# Mutations in a minibinder against a Marinagarivorans MOSC domain-containing protein

Target, a MOSC domain-containing protein from Marinagarivorans (possibly a single domain of it): MTFILKGIARRATKRAPMEALTHTTISRATGVLGDFRGKPSKRQVTILSEDSWKTVEKEHGGPLDWLIRRANLLVAGITFSRESIGNTLTIGQAVLEITKECDPCYRMDEQVDGLQQRLKPAFTAGVCCKVIRDGSVQLGDHAILSQPHQPKLI

Starting binder: DKYAIIRRYQASTLADVRRGEFTEDQAENYIENYPDFVEDYGEELTEEQKRLIERNFERVLREYERVASQ

In silico complex, binder last:
Amino acid sequence: MTFILKGIARRATKRAPMEALTHTTISRATGVLGDFRGKPSKRQVTILSEDSWKTVEKEHGGPLDWLIRRANLLVAGITFSRESIGNTLTIGQAVLEITKECDPCYRMDEQVDGLQQRLKPAFTAGVCCKVIRDGSVQLGDHAILSQPHQPKLI
Amino acid sequence: DKYAIIRRYQASTLADVRRGEFTEDQAENYIENYPDFVEDYGEELTEEQKRLIERNFERVLREYERVASQ
């Protein structure tokens, strides 16, 4: 299964609208370059599954701009679960570690009534990541999901 | 209505807590986000509304601690 980077977005401040990009740099120091929440943390970069978003659109009854979710990256072909936590995702030149499930924000209902509840099912709102290797990314880049190295039983 | 959105969020959260469907990660997130939450809407709320929101925030945490201790 091929995973494809379909969207890149950032916001300069907490209340700014999301700005869609065609390419960017992702770094350990800044997350998505210029992003409000980019400083190092477990929530440094957020990734939304396009497949999960399509389920939300189906329940809504029509298309919704993924920028409404306010995530940094949109990736097609992948579905996240609790087993995804701790895994790495290589996108273009960047490497990210999945740290936890995104918790849908109360601000979702400002955009679409009931959206926060639609995002609550497991991992539908996406995953939070931290950057473990800096790199450039662009729309159409492949994403590769890898399990972390596990020590052998001695 | 911003106040209504906040109250709906707090009520939904409390229900999740009472049902035991509120994880430790969610509790940490809830605590960490509270200052941003108040900052986001602080100027759009009356002082009475802010007091009610704070009271409900504390209620959610008390209920979480009660359920978690079982």

All structures and outcomes below are computational predictions, and none has been tested experimentally.

## D16V+Y41L

D16V+Y41L reduced predicted binding relative to the starting design, which remained the running best. The mutations replaced an acid in binder helix 1 and an aromatic residue in helix 2 with aliphatic side chains. Neither design could be placed confidently on the target, so no contact explained the difference.

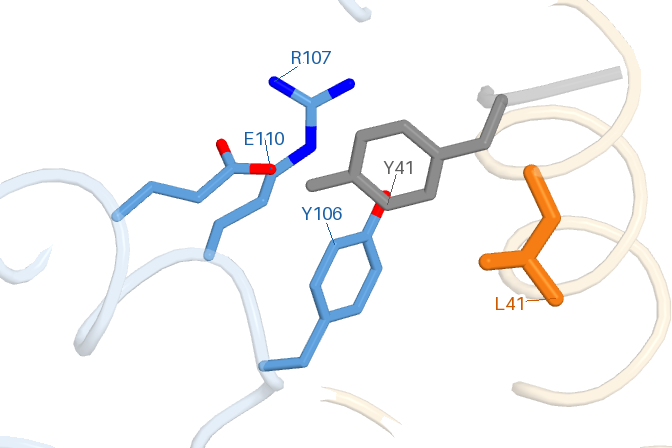
Y41L near target Tyr106, Arg107 and Glu110, with the old side chain in gray, the new one in orange and target residues in blue. Each close-up shows one of several predicted models, with close polar atoms joined by dashes; the text counts only contacts that most of the models share.

## P35A+F37W+I53V

With P35A+F37W+I53V, predicted binding improved greatly, and the variant became the running best. The binder now adopted a defined pose, in which Trp37 of helix 2 lay against target Tyr106 and formed a backbone-mediated hydrogen bond with it. Ala35 (helix 2) and Val53 (helix 3) made no persistent target contact. The larger indole may have offered Tyr106 more surface, and removing proline may have steadied the helix, but these contributions were not separated.

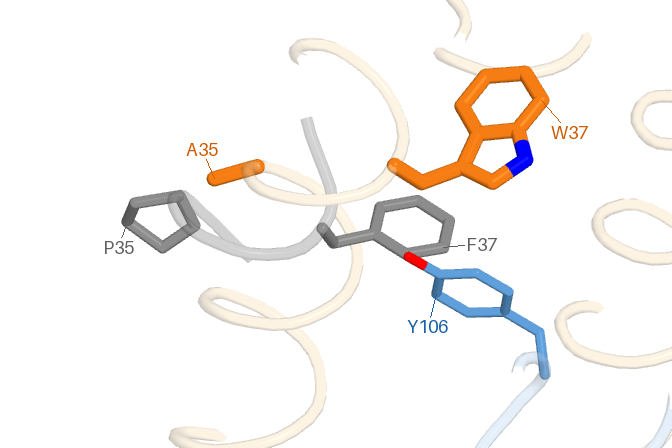
F37W and P35A with target Tyr106.

## E43G

E43G was predicted to be advantageous and was carried forward. Binder position 43, in helix 2, had no stable target contact as either glutamate or glycine, so the contacts did not explain the gain.

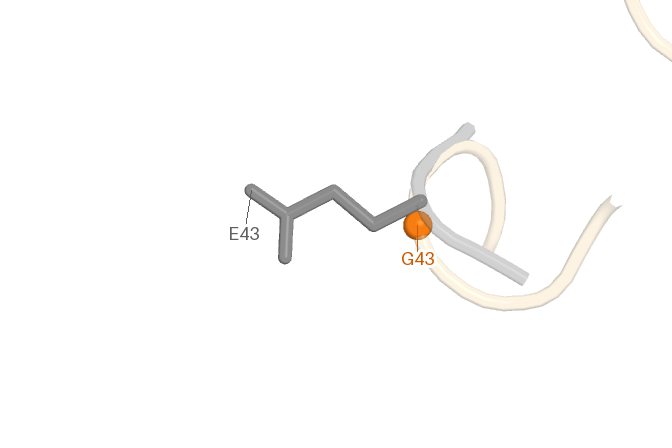
E43G, with no target residue close enough to be drawn.

## D40Q

D40Q was predicted to be damaging and was discarded. Asp40, in binder helix 2, had formed salt bridges with target Arg15 and Arg107. Gln40 still rested against Arg15 but offered these arginines only neutral hydrogen bonds. A new backbone hydrogen bond between binder Asp36 and Arg15 apparently did not make up for the lost charge pairing.

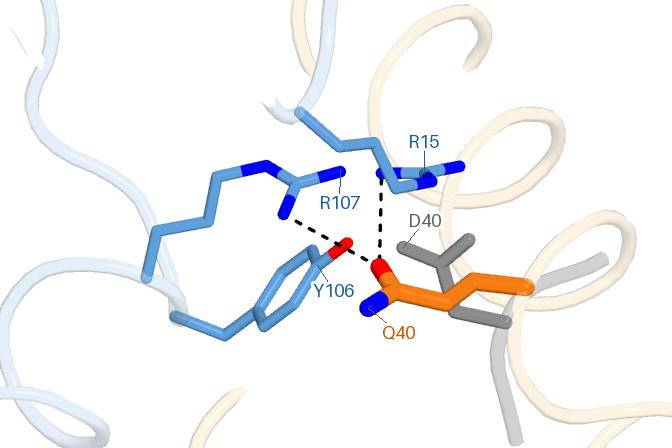
D40Q with target Arg15, Tyr106 and Arg107.

## K50L

K50L lowered predicted binding and was not kept. Neither lysine nor leucine at this position in binder helix 3 engaged the target consistently, leaving the loss unexplained by contacts.

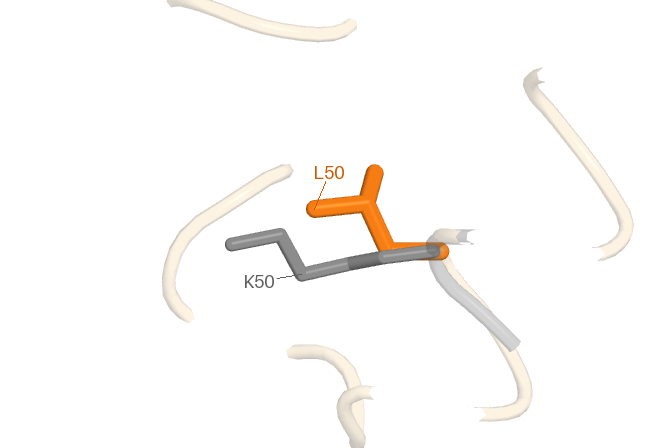
K50L, with no target residue within drawing range.

## I6M

I6M improved predicted binding and joined the running best. Like isoleucine, Met6 in binder helix 1 packed against target Tyr106. Nearby, binder Tyr9 gained contact with target Gln116, while binder Arg8 lost its salt bridge to target Asp109. The longer, unbranched side chain may have let the helix settle more favorably over the tyrosine.

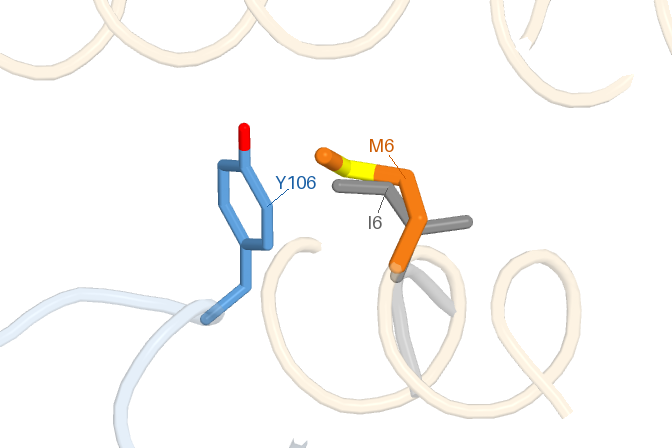
I6M with target Tyr106.

## R8K+V38L+D40Q

R8K+V38L+D40Q was predicted to be severely damaging and was dropped. In the running best, binder Arg8 (helix 1) paired with target Asp113, Asp40 paired with target Arg15 and Arg107, and Val38 (helix 2) had no lasting target contact. The variant had no reliable pose. D40Q had been unfavorable alone, but its share of this larger loss was unknown.

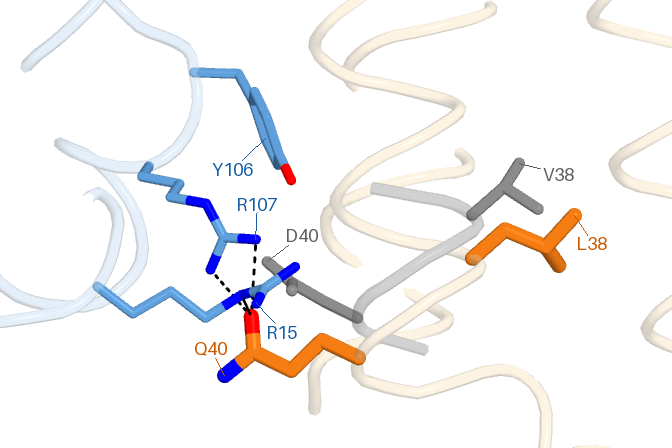
D40Q and V38L with target Arg15, Tyr106 and Arg107.

## R8K+Q26S

Predicted binding fell sharply with R8K+Q26S, and the running best stood. Binder Lys8 kept the salt bridge to target Asp113 and added another to Asp109, while Ser26 in helix 2, like the glutamine before it, only grazed target Asp103. However, binder Tyr9 lost its packing against target Gln116, and binder Tyr41 its packing against target Glu110. Preserving charge pairs was apparently insufficient when packing elsewhere suffered.

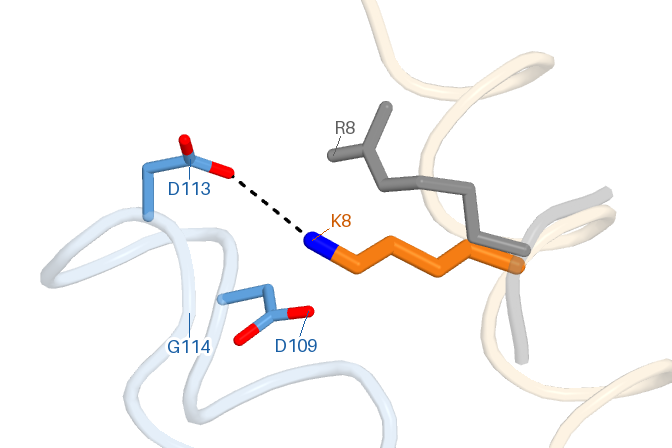
R8K with target Asp109, Asp113 and Gly114.

## Q26S

Q26S alone reduced predicted binding and was rejected. Contact with target Asp103 stayed marginal. Binder Arg8 regained its salt bridge to target Asp109, but binder Ser12 lost a hydrogen bond to target Lys120, hinting at a small shift in pose. The loss was milder than with R8K+Q26S, which suggested that lysine at position 8 had carried its own cost.

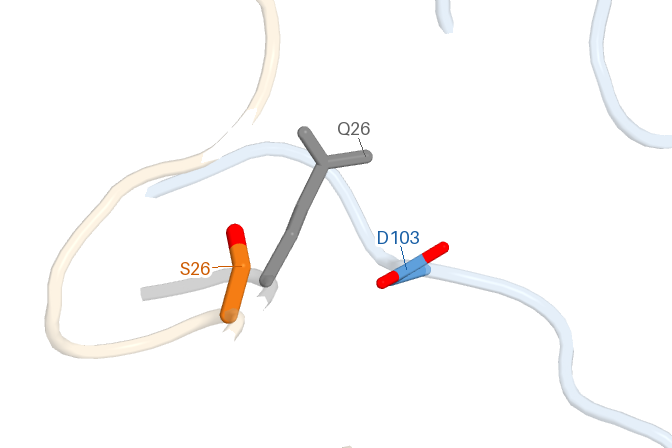
Q26S with target Asp103.

## M6F+S12M

M6F+S12M was predicted to be advantageous and became the running best. Phe6 maintained the packing against target Tyr106, now ring against ring. Further along binder helix 1, Ser12 had hydrogen-bonded to target Gln117 and Lys120, whereas Met12 lay against target Gln116. The backbone hydrogen bond between binder Trp37 and Tyr106 disappeared. Better nonpolar packing plausibly outweighed the lost hydrogen bonds, although neither mutation could be credited individually.

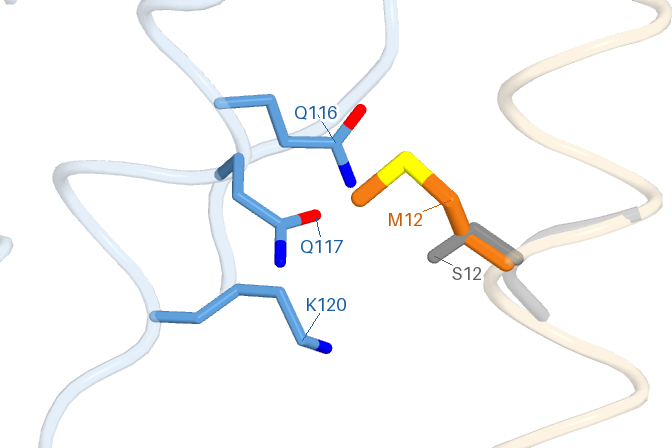
S12M with target Gln116, Gln117 and Lys120.

## Y41R

Y41R reduced predicted binding and was not retained. Tyr41, in binder helix 2, had both packed against and hydrogen-bonded to target Glu110. Arg41 formed a salt bridge with that glutamate but brought positive charge close to target Arg107, and binder Met12 lost contact with target Gln116. A neutral aromatic side chain probably suited this mixed-charge patch better.

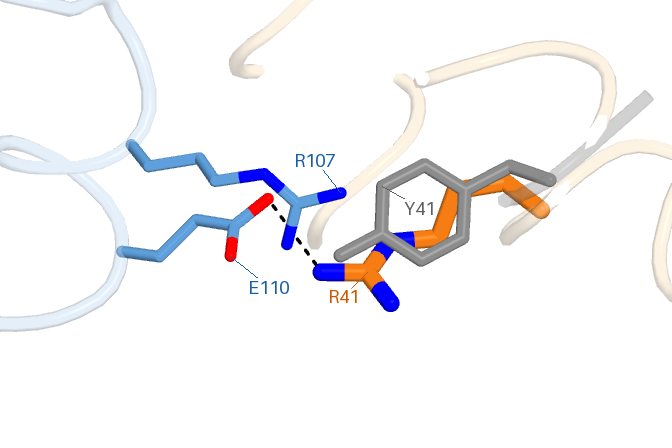
Y41R with target Arg107 and Glu110.

## Q26S

Introduced into the design carrying Phe6 and Met12, Q26S was again predicted to be damaging and was set aside. Here binder Gln26 packed against target Asp103, which the shorter serine scarcely reached. Binder Asn29 also lost its hydrogen bond to target Arg43. A new salt bridge from binder Asp25 to Arg43 and new packing of binder Asp40 against target Arg15 apparently did not compensate.

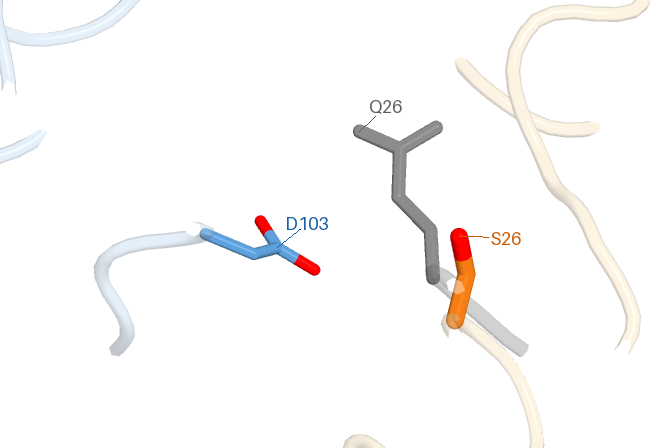
Q26S in the Phe6 and Met12 background, with target Asp103.

## R8Q+E39L+D40E

R8Q+E39L+D40E strongly reduced predicted binding, leaving the running best in place. Binder Gln8 lost the salt bridges that arginine had made with target Asp109 and Asp113. In helix 2, Leu39 gave up the glutamate's salt bridge to target Lys14 and only brushed target Arg15. Glu40 still paired with target Arg15 and Arg107, and packed against Arg15. The neutralized positions were therefore the likelier cause, though none of the mutations was tested alone.

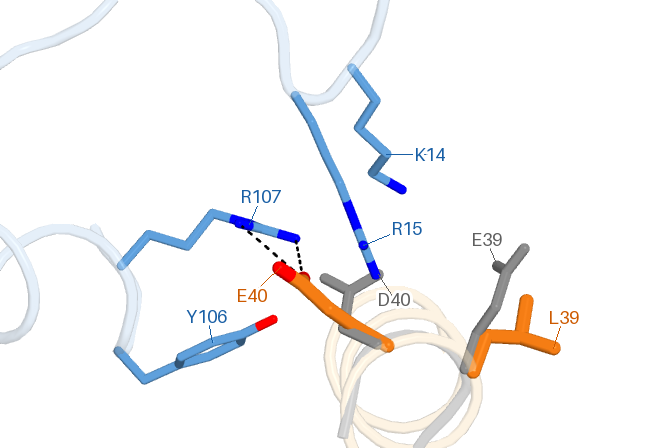
D40E and E39L with target Lys14, Arg15, Tyr106 and Arg107.

## A35P+D40E

A35P+D40E was predicted to be highly damaging and was discarded. Binder Ala35 had made no persistent target contact, and Asp40 had paired with target Arg15 and Arg107; the variant could not be positioned with confidence. Because Glu40 had preserved those salt bridges in the preceding variant, distortion of helix 2 by the restored proline was a plausible cause, though a cost from the longer acid was not excluded.

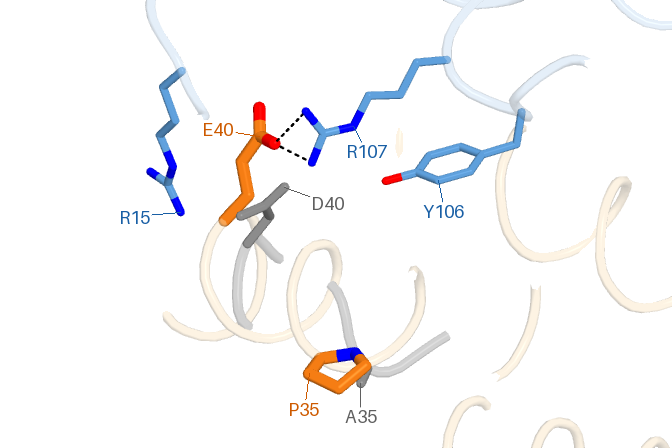
D40E and A35P with target Arg15, Tyr106 and Arg107.

## M12S+F22M+Q26S

Predicted binding was reduced by M12S+F22M+Q26S, which was not carried forward. Binder Ser12 recovered its hydrogen bonds to target Gln117 and Lys120 at the expense of packing against Gln116, and Ser26 again made only slight contact with target Asp103. Binder loop position 22 had no stable target contact before or after. Since Q26S alone was unfavorable, the result did not establish a cost for the other mutations.

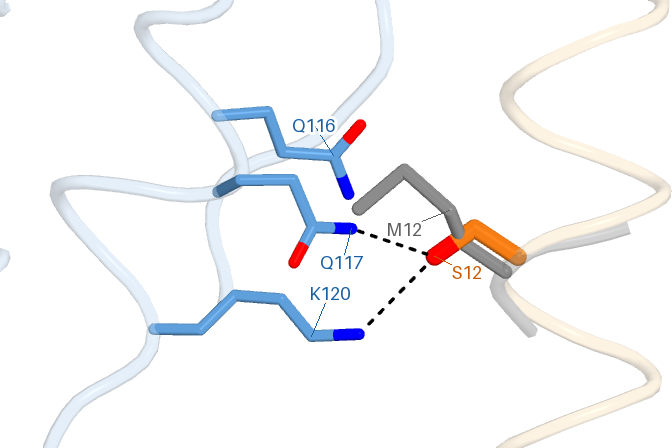
M12S with target Gln116, Gln117 and Lys120.

## I5M+Y41A

I5M+Y41A caused a large drop in predicted binding and was rejected. Ile5, in binder helix 1, had packed against target Asp109 and Glu110, with Tyr41 also engaging Glu110. The variant lacked a reliable pose. Altering these neighbors of Glu110 together may have undermined the patch, particularly as alanine supplies neither the ring nor the hydroxyl of tyrosine.

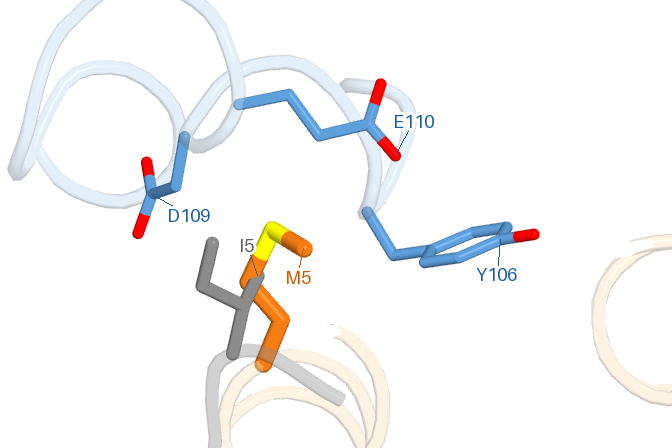
I5M with target Tyr106, Asp109 and Glu110.

## E32Y+D40L

E32Y+D40L was predicted to be very damaging and was not adopted. Glu32, in binder helix 2, had formed salt bridges with target Arg37 and Arg43, whereas Tyr32 merely skimmed target Lys14. Leu40 rested against target Arg15 but could not pair with it or with Arg107. Binder Asp36 picked up a salt bridge to Arg107, while binder Met12 lost contact with target Gln116. Removing acids from opposite this basic surface probably accounted for the loss.

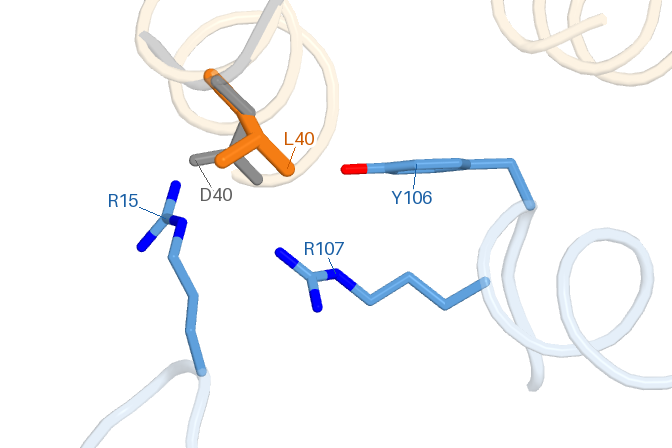
D40L with target Arg15, Tyr106 and Arg107.

## Final design and binder requirements

The best design overall was the M6F+S12M variant, which differed from the start by I6F+S12M+P35A+F37W+E43G+I53V. Its predicted binding was greatly improved, and its interface was modelled with confidence.

Final binder: DKYAIFRRYQAMTLADVRRGEFTEDQAENYIENYADWVEDYGGELTEEQKRLVERNFERVLREYERVASQ

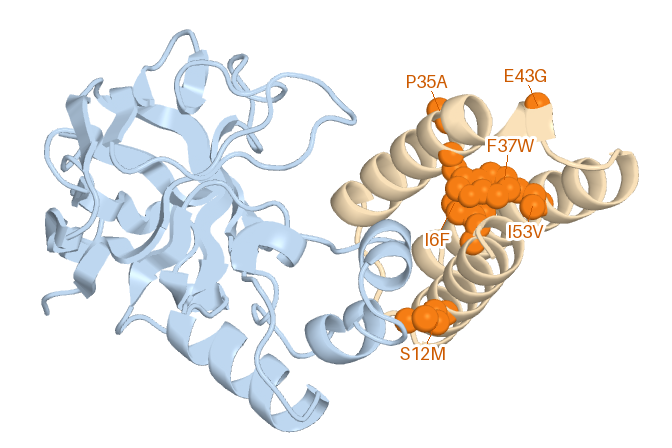
The final complex, with the target in pale blue, the binder in pale orange and side chains that differ from the start as orange spheres.

The predictions favored a largely aromatic core around target Tyr106, supplied by binder Phe6, Tyr9 and Trp37 together with Asn33. Binder Tyr9 and Asn33 also covered target Cys105. Bulky, uncharged side chains flanked this core: binder Ile5 against target Asp109 and Glu110, Tyr41 against Glu110, and Tyr9 and Met12 against target Gln116.

Around the core, the favored design matched the target's charges. Acids on binder helix 2 faced the basic surface, pairing Glu32 with target Arg37 and Arg43, Asp36 and Glu39 with target Lys14, and Asp40 with target Arg15 and Arg107. On helix 1, Arg8 paired with target Asp109 and Asp113, and Asp16 with target Lys120. Binder Gln26 and Asn29 provided polar side chains that reached target Asp103, while Asp25 lay against target Lys100. Several of these residues were never mutated, so their roles rested on modelled contacts alone.

Single mutations argued against neutralizing binder Asp40, shortening Gln26 to serine, or placing arginine at 41 or leucine at 50. Combined mutations argued, less directly, against proline at 35, replacing Arg8, removing the acids at 32 and 39, and altering Ile5 and Tyr41 together. Throughout, an added salt bridge did not guarantee better predicted binding when packing was lost elsewhere.